A helical minibinder against a TraR/DksA zinc finger protein

An exposed isoleucine, about a helical turn from a pair of arginines, marks the binding site on this TraR/DksA C4-type zinc finger protein from Desulfobacterales. The binder is an 84-residue hairpin of two helices. All structures and outcomes described here are computed, so they are plausible predictions that no experiment has checked.

Target sequence: MTKEEKEKLENHIKENIEKLKKDIVSYKQLTRPIAPDNAIGRLTRMEAISSKSINEATLRRAKQTLSKLERVLKMADAPDFGLCRTCEEPIPFRRLMIVPETDLCVECAETVS

Starting binder: DDEEEEIEAEIQILRRKLRILQAALDRNDRETRRLAREFDGEDASDDEVERAIERRESLQESQEDLTRRLEEIEEMLEELERKQ

Predicted starting complex, target first:
């Protein structure tokens, strides 16, 4: 990875972190319990359960992604920066630009699914 | 009465919109995860990489927008329930 590519990636990661922090604030508002006077009564029980489940999953995934981005940024100067966690091969720069939080090459990422 | 029927009709419209938004959020999340698992980047042209970055960003923006719209619908439903 060139010095220019690394700088571009680090700036991209920082931008993603800031945006994601804002998203997480928004998502936390949607996972709060509904007060009784704001009533589930017009939502069916299943609609309320489904909405809450979707929002909790969204928040959980956002927090996981933020944690991964912060870890990648902290390790930007490490000698193993940009290597796949499993096979230790370099992750392509272009993949890191699209999925900056990843620590897996595409082959290893597909086997974990 | 007629006012009560109008409120109930509006509630049913909002509930339909809520279900549509919930489905859209689920599809958006699945596409985001699929892109993260499948995009290699190695053989992609600069234009393909740029489009993939924009796609990822568009999905993130859509997730945020849909989440806010879901909250707005829920608030409207809460308001209408207070009128009954």
């Amino acid at each position: 990875m060139t010095k220019e590519e690394k700088e571009k990636l680090e700036n991209h990661i920082k931008e993603n972190i800031e945006k994601l922090k804002k998203d997480i604030v928004s998502y936390k508002q949607l996972t709060r319990p509904i007060a009784p006077d704001n009533a589930i009564g017009r939502l069916t029980r299943m609609e309320a359960i489904s909405s809450k489940s979707i929002n909790e999953a969204t928040l959980r995934r956002a927090k996981q992604t933020l944690s991964k981005l912060e870890r990648v940024l902290k390790m930007a100067d490490a000698p193993d920066f940009g290597l796949c966690r499993t096979c230790e091969e370099p992750i392509p720069f272009r993949r890191l630009m699209i999925v900056p939080e990843t620590d897996l090459c595409v082959e290893c990422a597909e086997t974990v699914s | 009465d007629d006012e009560e029927e109008e409120i109930e009709a509006e509630i049913q419209i909002l509930r339909r919109k809520l279900r549509i938004l919930q489905a859209a959020l689920d599809r958006n999340d699945r596409e985001t995860r699929r892109l993260a698992r499948e995009f290699d980047g190695e053989d992609a042209s600069d234009d393909e990489v740029e489009r993939a970055i924009e796609r990822r960003e568009s999905l993130q923006e859509s997730q945020e927008d849909l989440t806010r719209r879901l909250e707005e619908i829920e608030e409207m439903l809460e308001e209408l329930e207070r009128k009954q």

That isoleucine is target Ile98, and binder Leu35, Phe39, Val49, Ala52 and Ile53 initially gather around it near the hairpin turn. The rest of the binder extends across target Tyr27, Leu30 and the helix bearing Glu47, Ile54 and Arg61. Each round alters the baseline, the best design so far, and is judged against it.

Round 1. Glu71Gln is predicted to be helpful. Both side chains rest against target Leu30 from the binder's second helix, while binder Glu64 gains a backbone hydrogen bond to target Tyr27. A neutral amide may be easier than a charged carboxylate to hold beside a leucine. Gln71 enters the baseline.

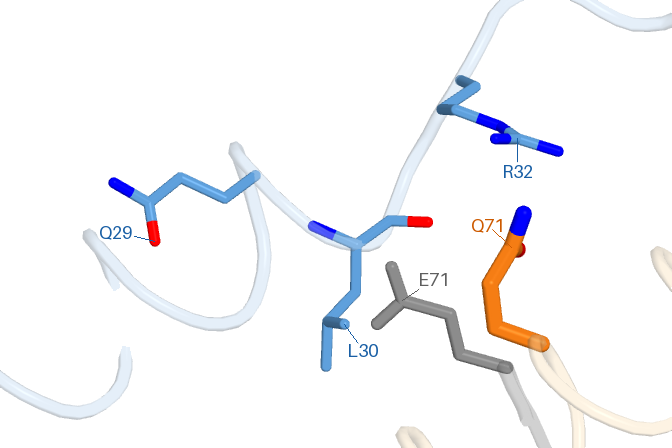
Glu71Gln near target Gln29, Leu30 and Arg32, with the old side chain gray, the new one orange and target residues blue. These views use one predicted model apiece and draw its polar contacts as dashes; the text goes by what most predictions agree on, which may be fewer bonds.

Round 2. Glu78Thr leaves predicted affinity about level. The glutamate, late in the second helix, has no consistent partner, and threonine only grazes target Ile34 and Ala35. Packing gained elsewhere on target Glu47 and Ser51 may offset contacts lost at target Arg42 and Leu43. The baseline stands.

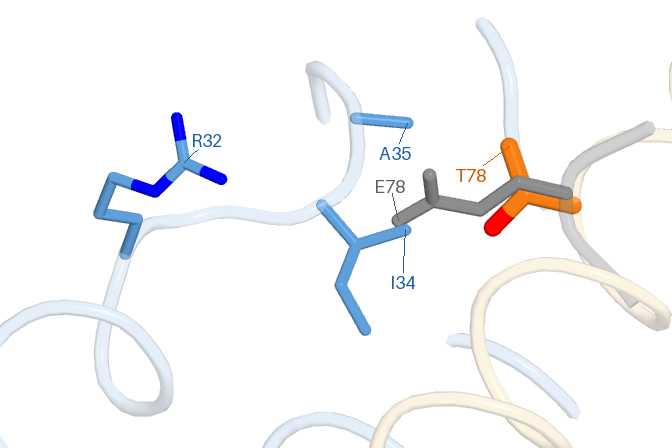
Glu78Thr beside target Arg32, Ile34 and Ala35.

Round 3. With Val49Tyr, predicted affinity rises. Early in the second helix, valine lies against target Arg94 and Ile98, whereas tyrosine meets Arg94 and Met97. The binder shifts, bringing its Phe39 against target Arg94 and Arg95 but giving up packing on Ile54. A broad aromatic ring plausibly suits the long arginine and methionine side chains, although the repositioning may also contribute. Tyr49 is kept.

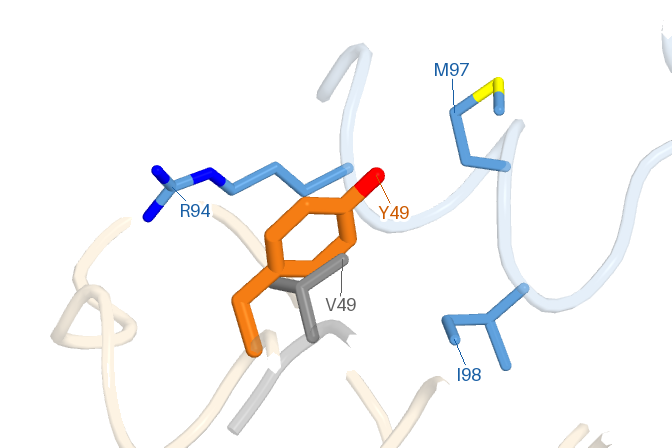
Val49Tyr with target Arg94, Met97 and Ile98.

Round 4. Leu18Lys is predicted to be harmless but brings no gain. Either residue merely brushes target Ser51 from the first helix, so the position seems too peripheral for the added charge to matter. Leu18 stays.

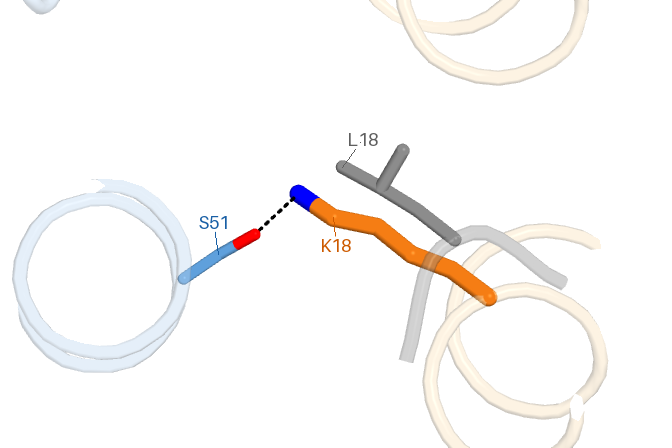
Leu18Lys next to target Ser51.

Round 5. Arg56Ile makes little difference to predicted affinity. The second-helix arginine leans on target Ile98 and forms hydrogen bonds with its backbone and with target Asn16. Isoleucine retains only the packing, and binder Tyr49 now also reaches Ile98. Nonpolar contact may compensate for the lost bonds. The change is not adopted.

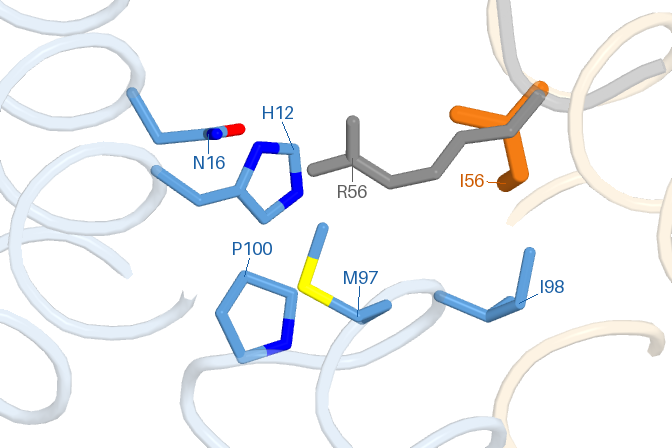
Arg56Ile among target His12, Asn16, Met97, Ile98 and Pro100.

Round 6. Asp40Gly raises predicted affinity. At the end of the first helix, aspartate sits against target Val106, while glycine instead makes a main-chain hydrogen bond with the backbone of target Arg95. Binder Ala36 also settles onto target Ile98, and binder Arg33 leaves the like-charged target Arg61. Removing the side chain probably lets the backbones approach and spares a carboxylate a nonpolar neighbor. Gly40 is carried forward.

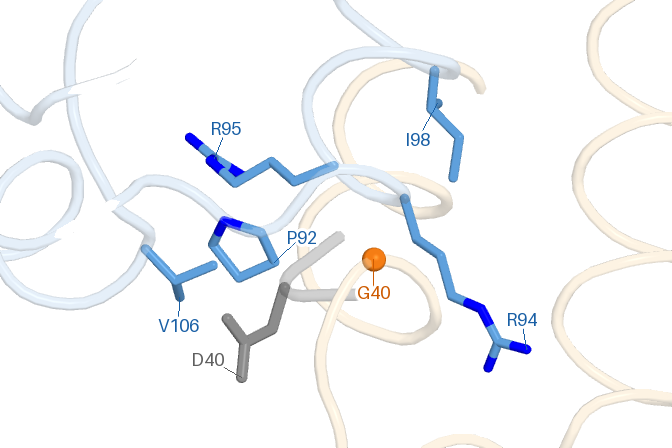
Asp40Gly with target Pro92, Arg94, Arg95, Ile98 and Val106.

Round 7. Gly41His is predicted to be very harmful. The loop glycine lightly touches target Pro92 and Arg94. Histidine lies against target Val106 and forms a hydrogen bond with Glu107, but the binder moves and loses packing on target Glu47 and Ile54, as well as the contact of its Ala36 with target Ile98. The local gains apparently cost too much elsewhere, and Gly41 remains.

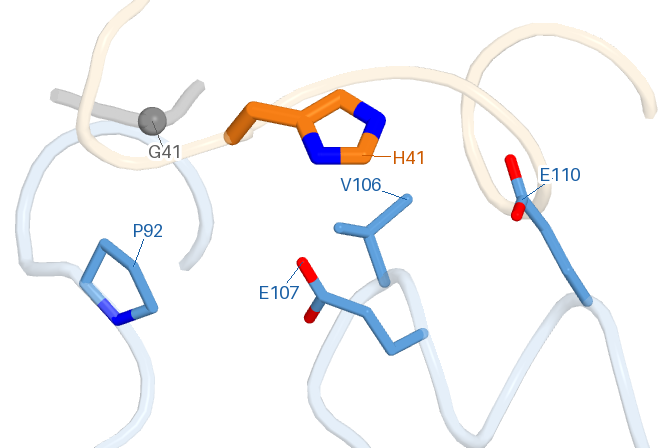
Gly41His near target Pro92, Val106, Glu107 and Glu110.

Round 8. Predicted affinity holds steady with Asp29Glu. From the first helix, aspartate hardly reaches target Arg61, and the longer glutamate forms a salt bridge with it. An exposed ion pair may do little more than repay the cost of displacing water and ordering its side chains. The baseline is unchanged.

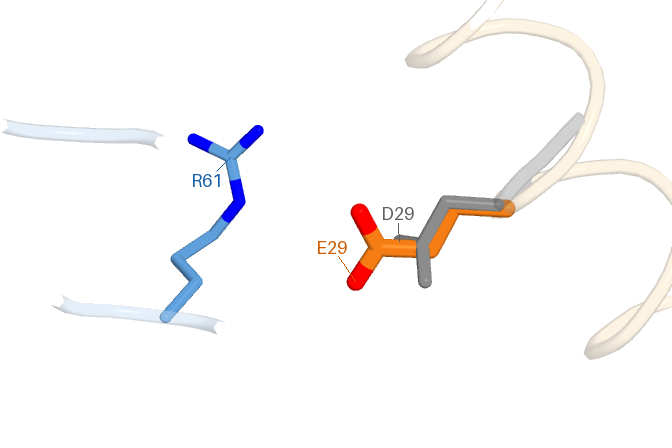
Asp29Glu facing target Arg61.

Round 9. Asp29Tyr and Glu74Thr together are predicted to be helpful. Tyr29 lies against target Arg61, which aspartate only skimmed, and Thr74 in the second helix preserves glutamate's contact with target Leu30. Binder Arg19 and Gln84 gain packing on target Ile54 and Thr44, respectively. Aromatic rings pair well with arginine, and threonine removes a charge beside leucine, so either change could be responsible. Both join the baseline.

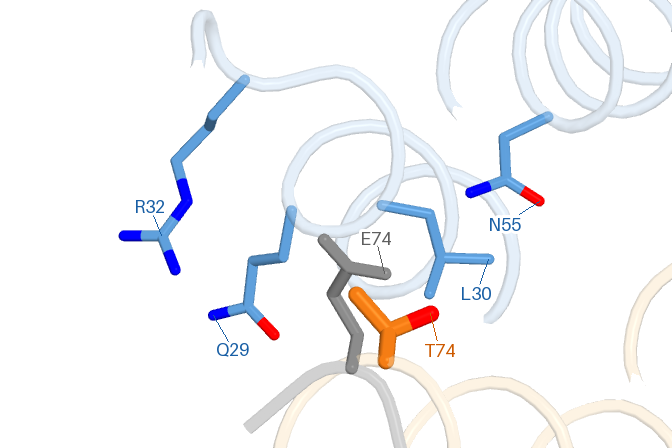
Glu74Thr with target Gln29, Leu30, Arg32 and Asn55.

Round 10. Glu81Leu has no clear effect on predicted affinity. Near the end of the second helix, leucine turns a glancing contact with target Ala48 into closer packing. An alanine at the edge of the site may offer too little surface to matter. Glu81 is retained.

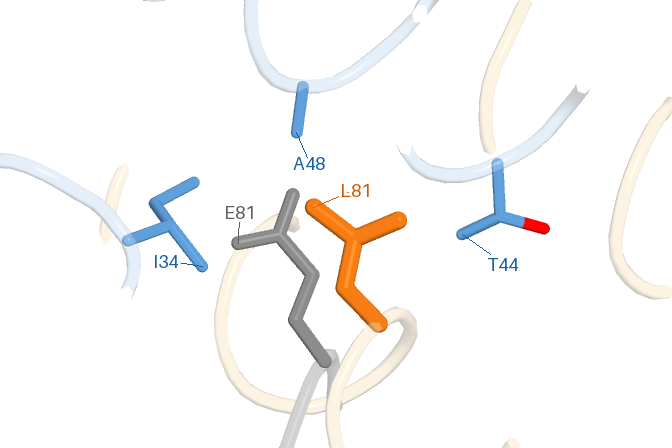
Glu81Leu beside target Ile34, Thr44 and Ala48.

Round 11. With Glu64Leu, predicted affinity falls sharply. Midway along the second helix, glutamate just reaches target Lys19, whereas leucine nestles against target Ser26 and Tyr27. The binder is displaced, its Arg19 leaves target Ile54, and the salt bridges from its Asp26 and Arg33 to target Arg61 and Glu101 break. The new packing seems to come at the expense of the first helix. The change is discarded.

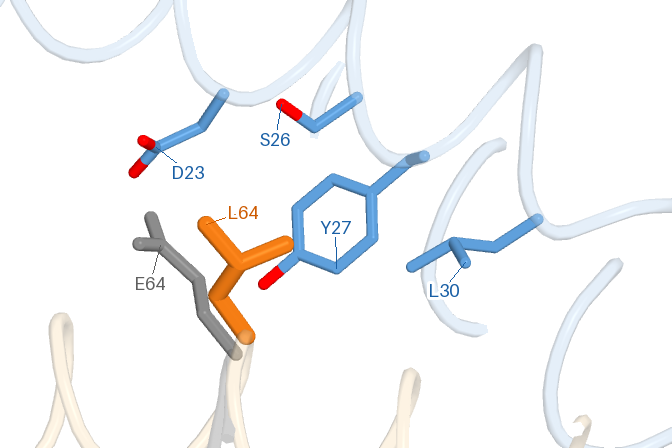
Glu64Leu near target Asp23, Ser26, Tyr27 and Leu30, with the old binder laid onto the new pose.

Round 12. Arg82Glu is predicted to be harmless. The arginine, near the binder's C terminus, has only a faint contact with target Asp37, and glutamate has no lasting partner. Reversing the charge probably matters little this far out. The baseline keeps Arg82.

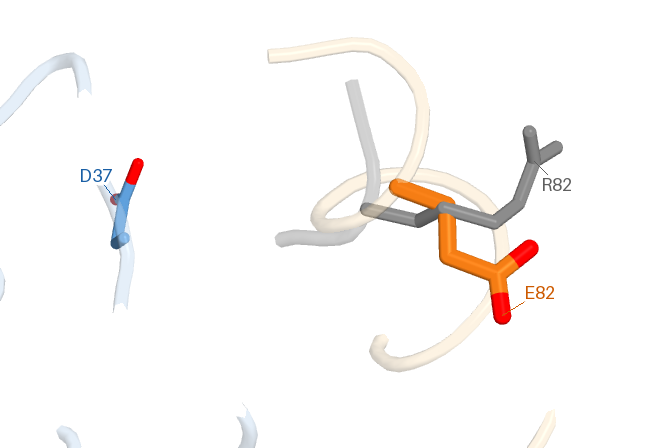
Arg82Glu with target Asp37.

Round 13. Leu25Lys combined with Gly41His leaves predicted affinity essentially unchanged. In the first helix, leucine grazes target Tyr27, Thr58 and Arg61, while lysine rests on Tyr27 and forms a hydrogen bond with it. His41 trades glycine's light touch on target Pro92 for a backbone hydrogen bond to target Arg94. Unlike in round 7, the binder stays in place, which may explain why histidine is tolerated here. Neither change is kept.

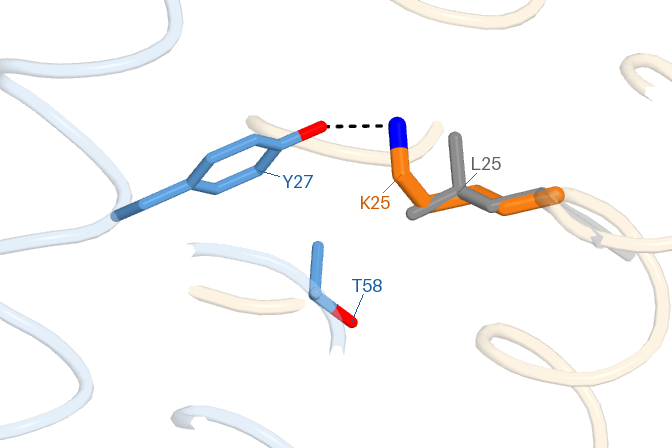
Leu25Lys beside target Tyr27 and Thr58.

Round 14. Leu25Lys alone is predicted to be harmless, with no advantage. Lysine replaces leucine's marginal contacts with a hydrogen bond to target Tyr27 and packing on Thr58. As in round 13, binder Gln63 loses its hydrogen bond to target Asp23, so gain and loss may cancel. Leu25 remains.

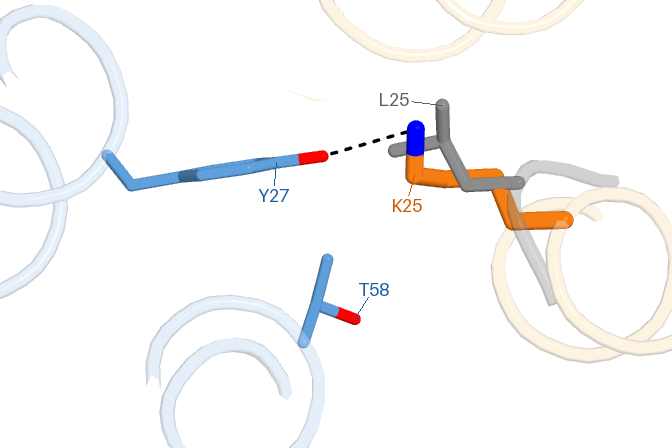
Leu25Lys with target Tyr27 and Thr58.

Round 15. Glu75Lys scarcely moves predicted affinity. Neither side chain makes a persistent contact with the target from this second-helix position, consistent with its indifference to charge. The baseline stands.

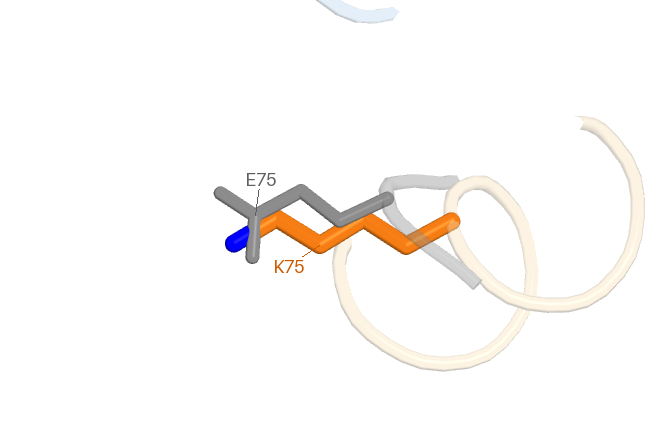
Glu75Lys, with no target residue near enough to draw.

Round 16. Gly41His, made alone on the present baseline, lowers predicted affinity steeply. As in round 7, histidine engages target Val106 and Glu107 where glycine only brushed Pro92, and the binder shifts. Binder Arg19, Arg33 and Ala36 lose their respective contacts with target Ile54, Glu101 and Ile98. The harm thus appears tied to displacement. Lys25 seems to offset it in round 13, though the contacts do not show how. Gly41 stays.

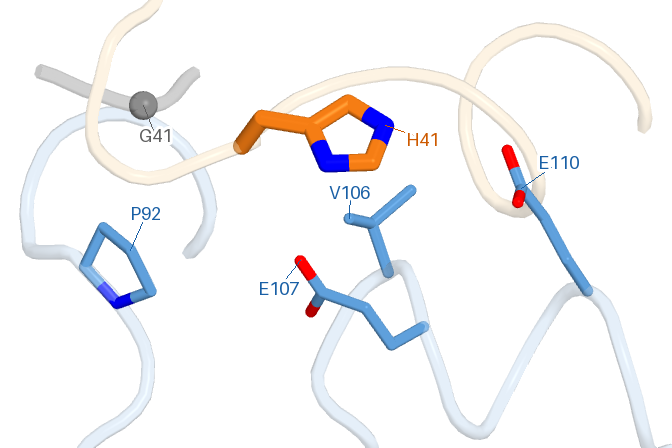
Gly41His among target Pro92, Val106, Glu107 and Glu110.

Round 17. Asp26Asn with Glu64Leu is predicted to be harmful. In the first helix, Asn26 gives up aspartate's salt bridge to target Arg61 and finds no substitute. Leu64 again abandons target Lys19 for Ser26 and Tyr27, and the shifted binder loses contacts with target Ile54, Glu101 and Asn16. Since Glu64Leu alone gives a larger predicted fall, the loss cannot be pinned on Asn26. Both changes are dropped.

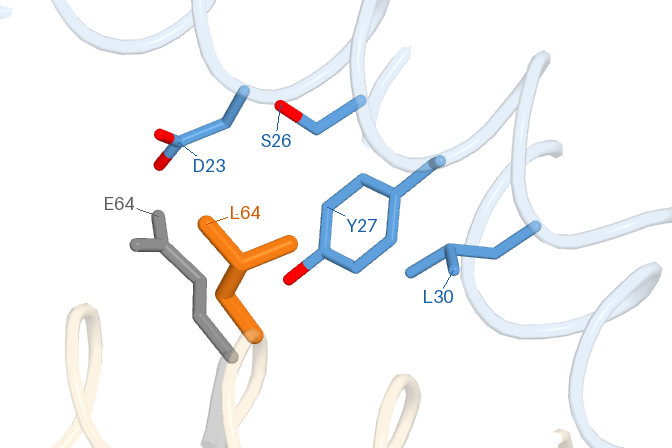
Glu64Leu with target Asp23, Ser26, Tyr27 and Leu30, the old binder superimposed on the new pose.

The best design is the baseline from round 9, carrying Asp29Tyr, Asp40Gly, Val49Tyr, Glu71Gln and Glu74Thr. It is predicted to be far better than the starting binder, and its interface is modelled with confidence.

Final binder: DDEEEEIEAEIQILRRKLRILQAALDRNYRETRRLAREFGGEDASDDEYERAIERRESLQESQEDLTRRLQEITEMLEELERKQ

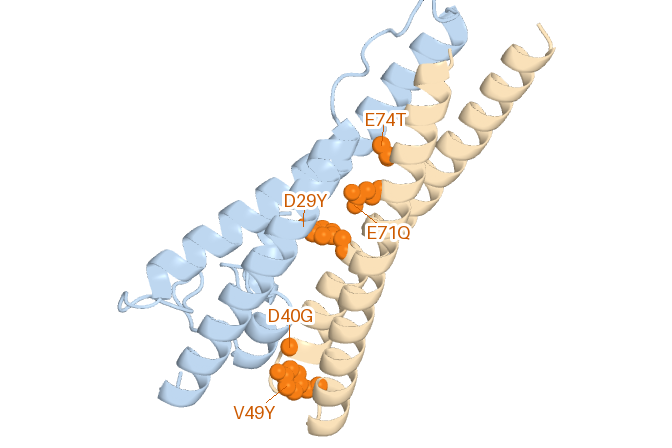
The final complex, with the target pale blue, the binder pale orange and side chains that differ from the start as orange spheres.

The predictions favor a binder whose turn fits closely around target Arg94, Arg95 and Ile98. On the binder, this means glycine at 40 for a backbone hydrogen bond, tyrosine at 49 against target Arg94, and nonpolar surface at 36, 53 and 56 over target Met97 to Val99. At 56, either arginine or isoleucine serves. Binder Asp46 and Arg33 border this patch with salt bridges to target Arg94 and Glu101, though neither position is tested directly.

Farther along, the predictions favor neutral side chains near target Leu30 and a ring against target Arg61: glutamine at binder position 71, and threonine at 74 with tyrosine at 29, the last two supported only as a pair. Binder Arg15, Arg19, Gln22 and Asp26 line the target helix from Glu47 to Arg61, while binder Thr67 and Leu70 cover target Tyr27 and Leu30.

The changes to avoid are leucine in place of binder Glu64 and histidine in place of binder Gly41, the latter tolerated only alongside Lys25. Both can win local contacts while loosening the first helix. Added polar bonds at binder positions 25 and 29, and altered charges at the margins, bring no predicted gain. A new contact is best judged by what happens to the rest of the interface when it forms.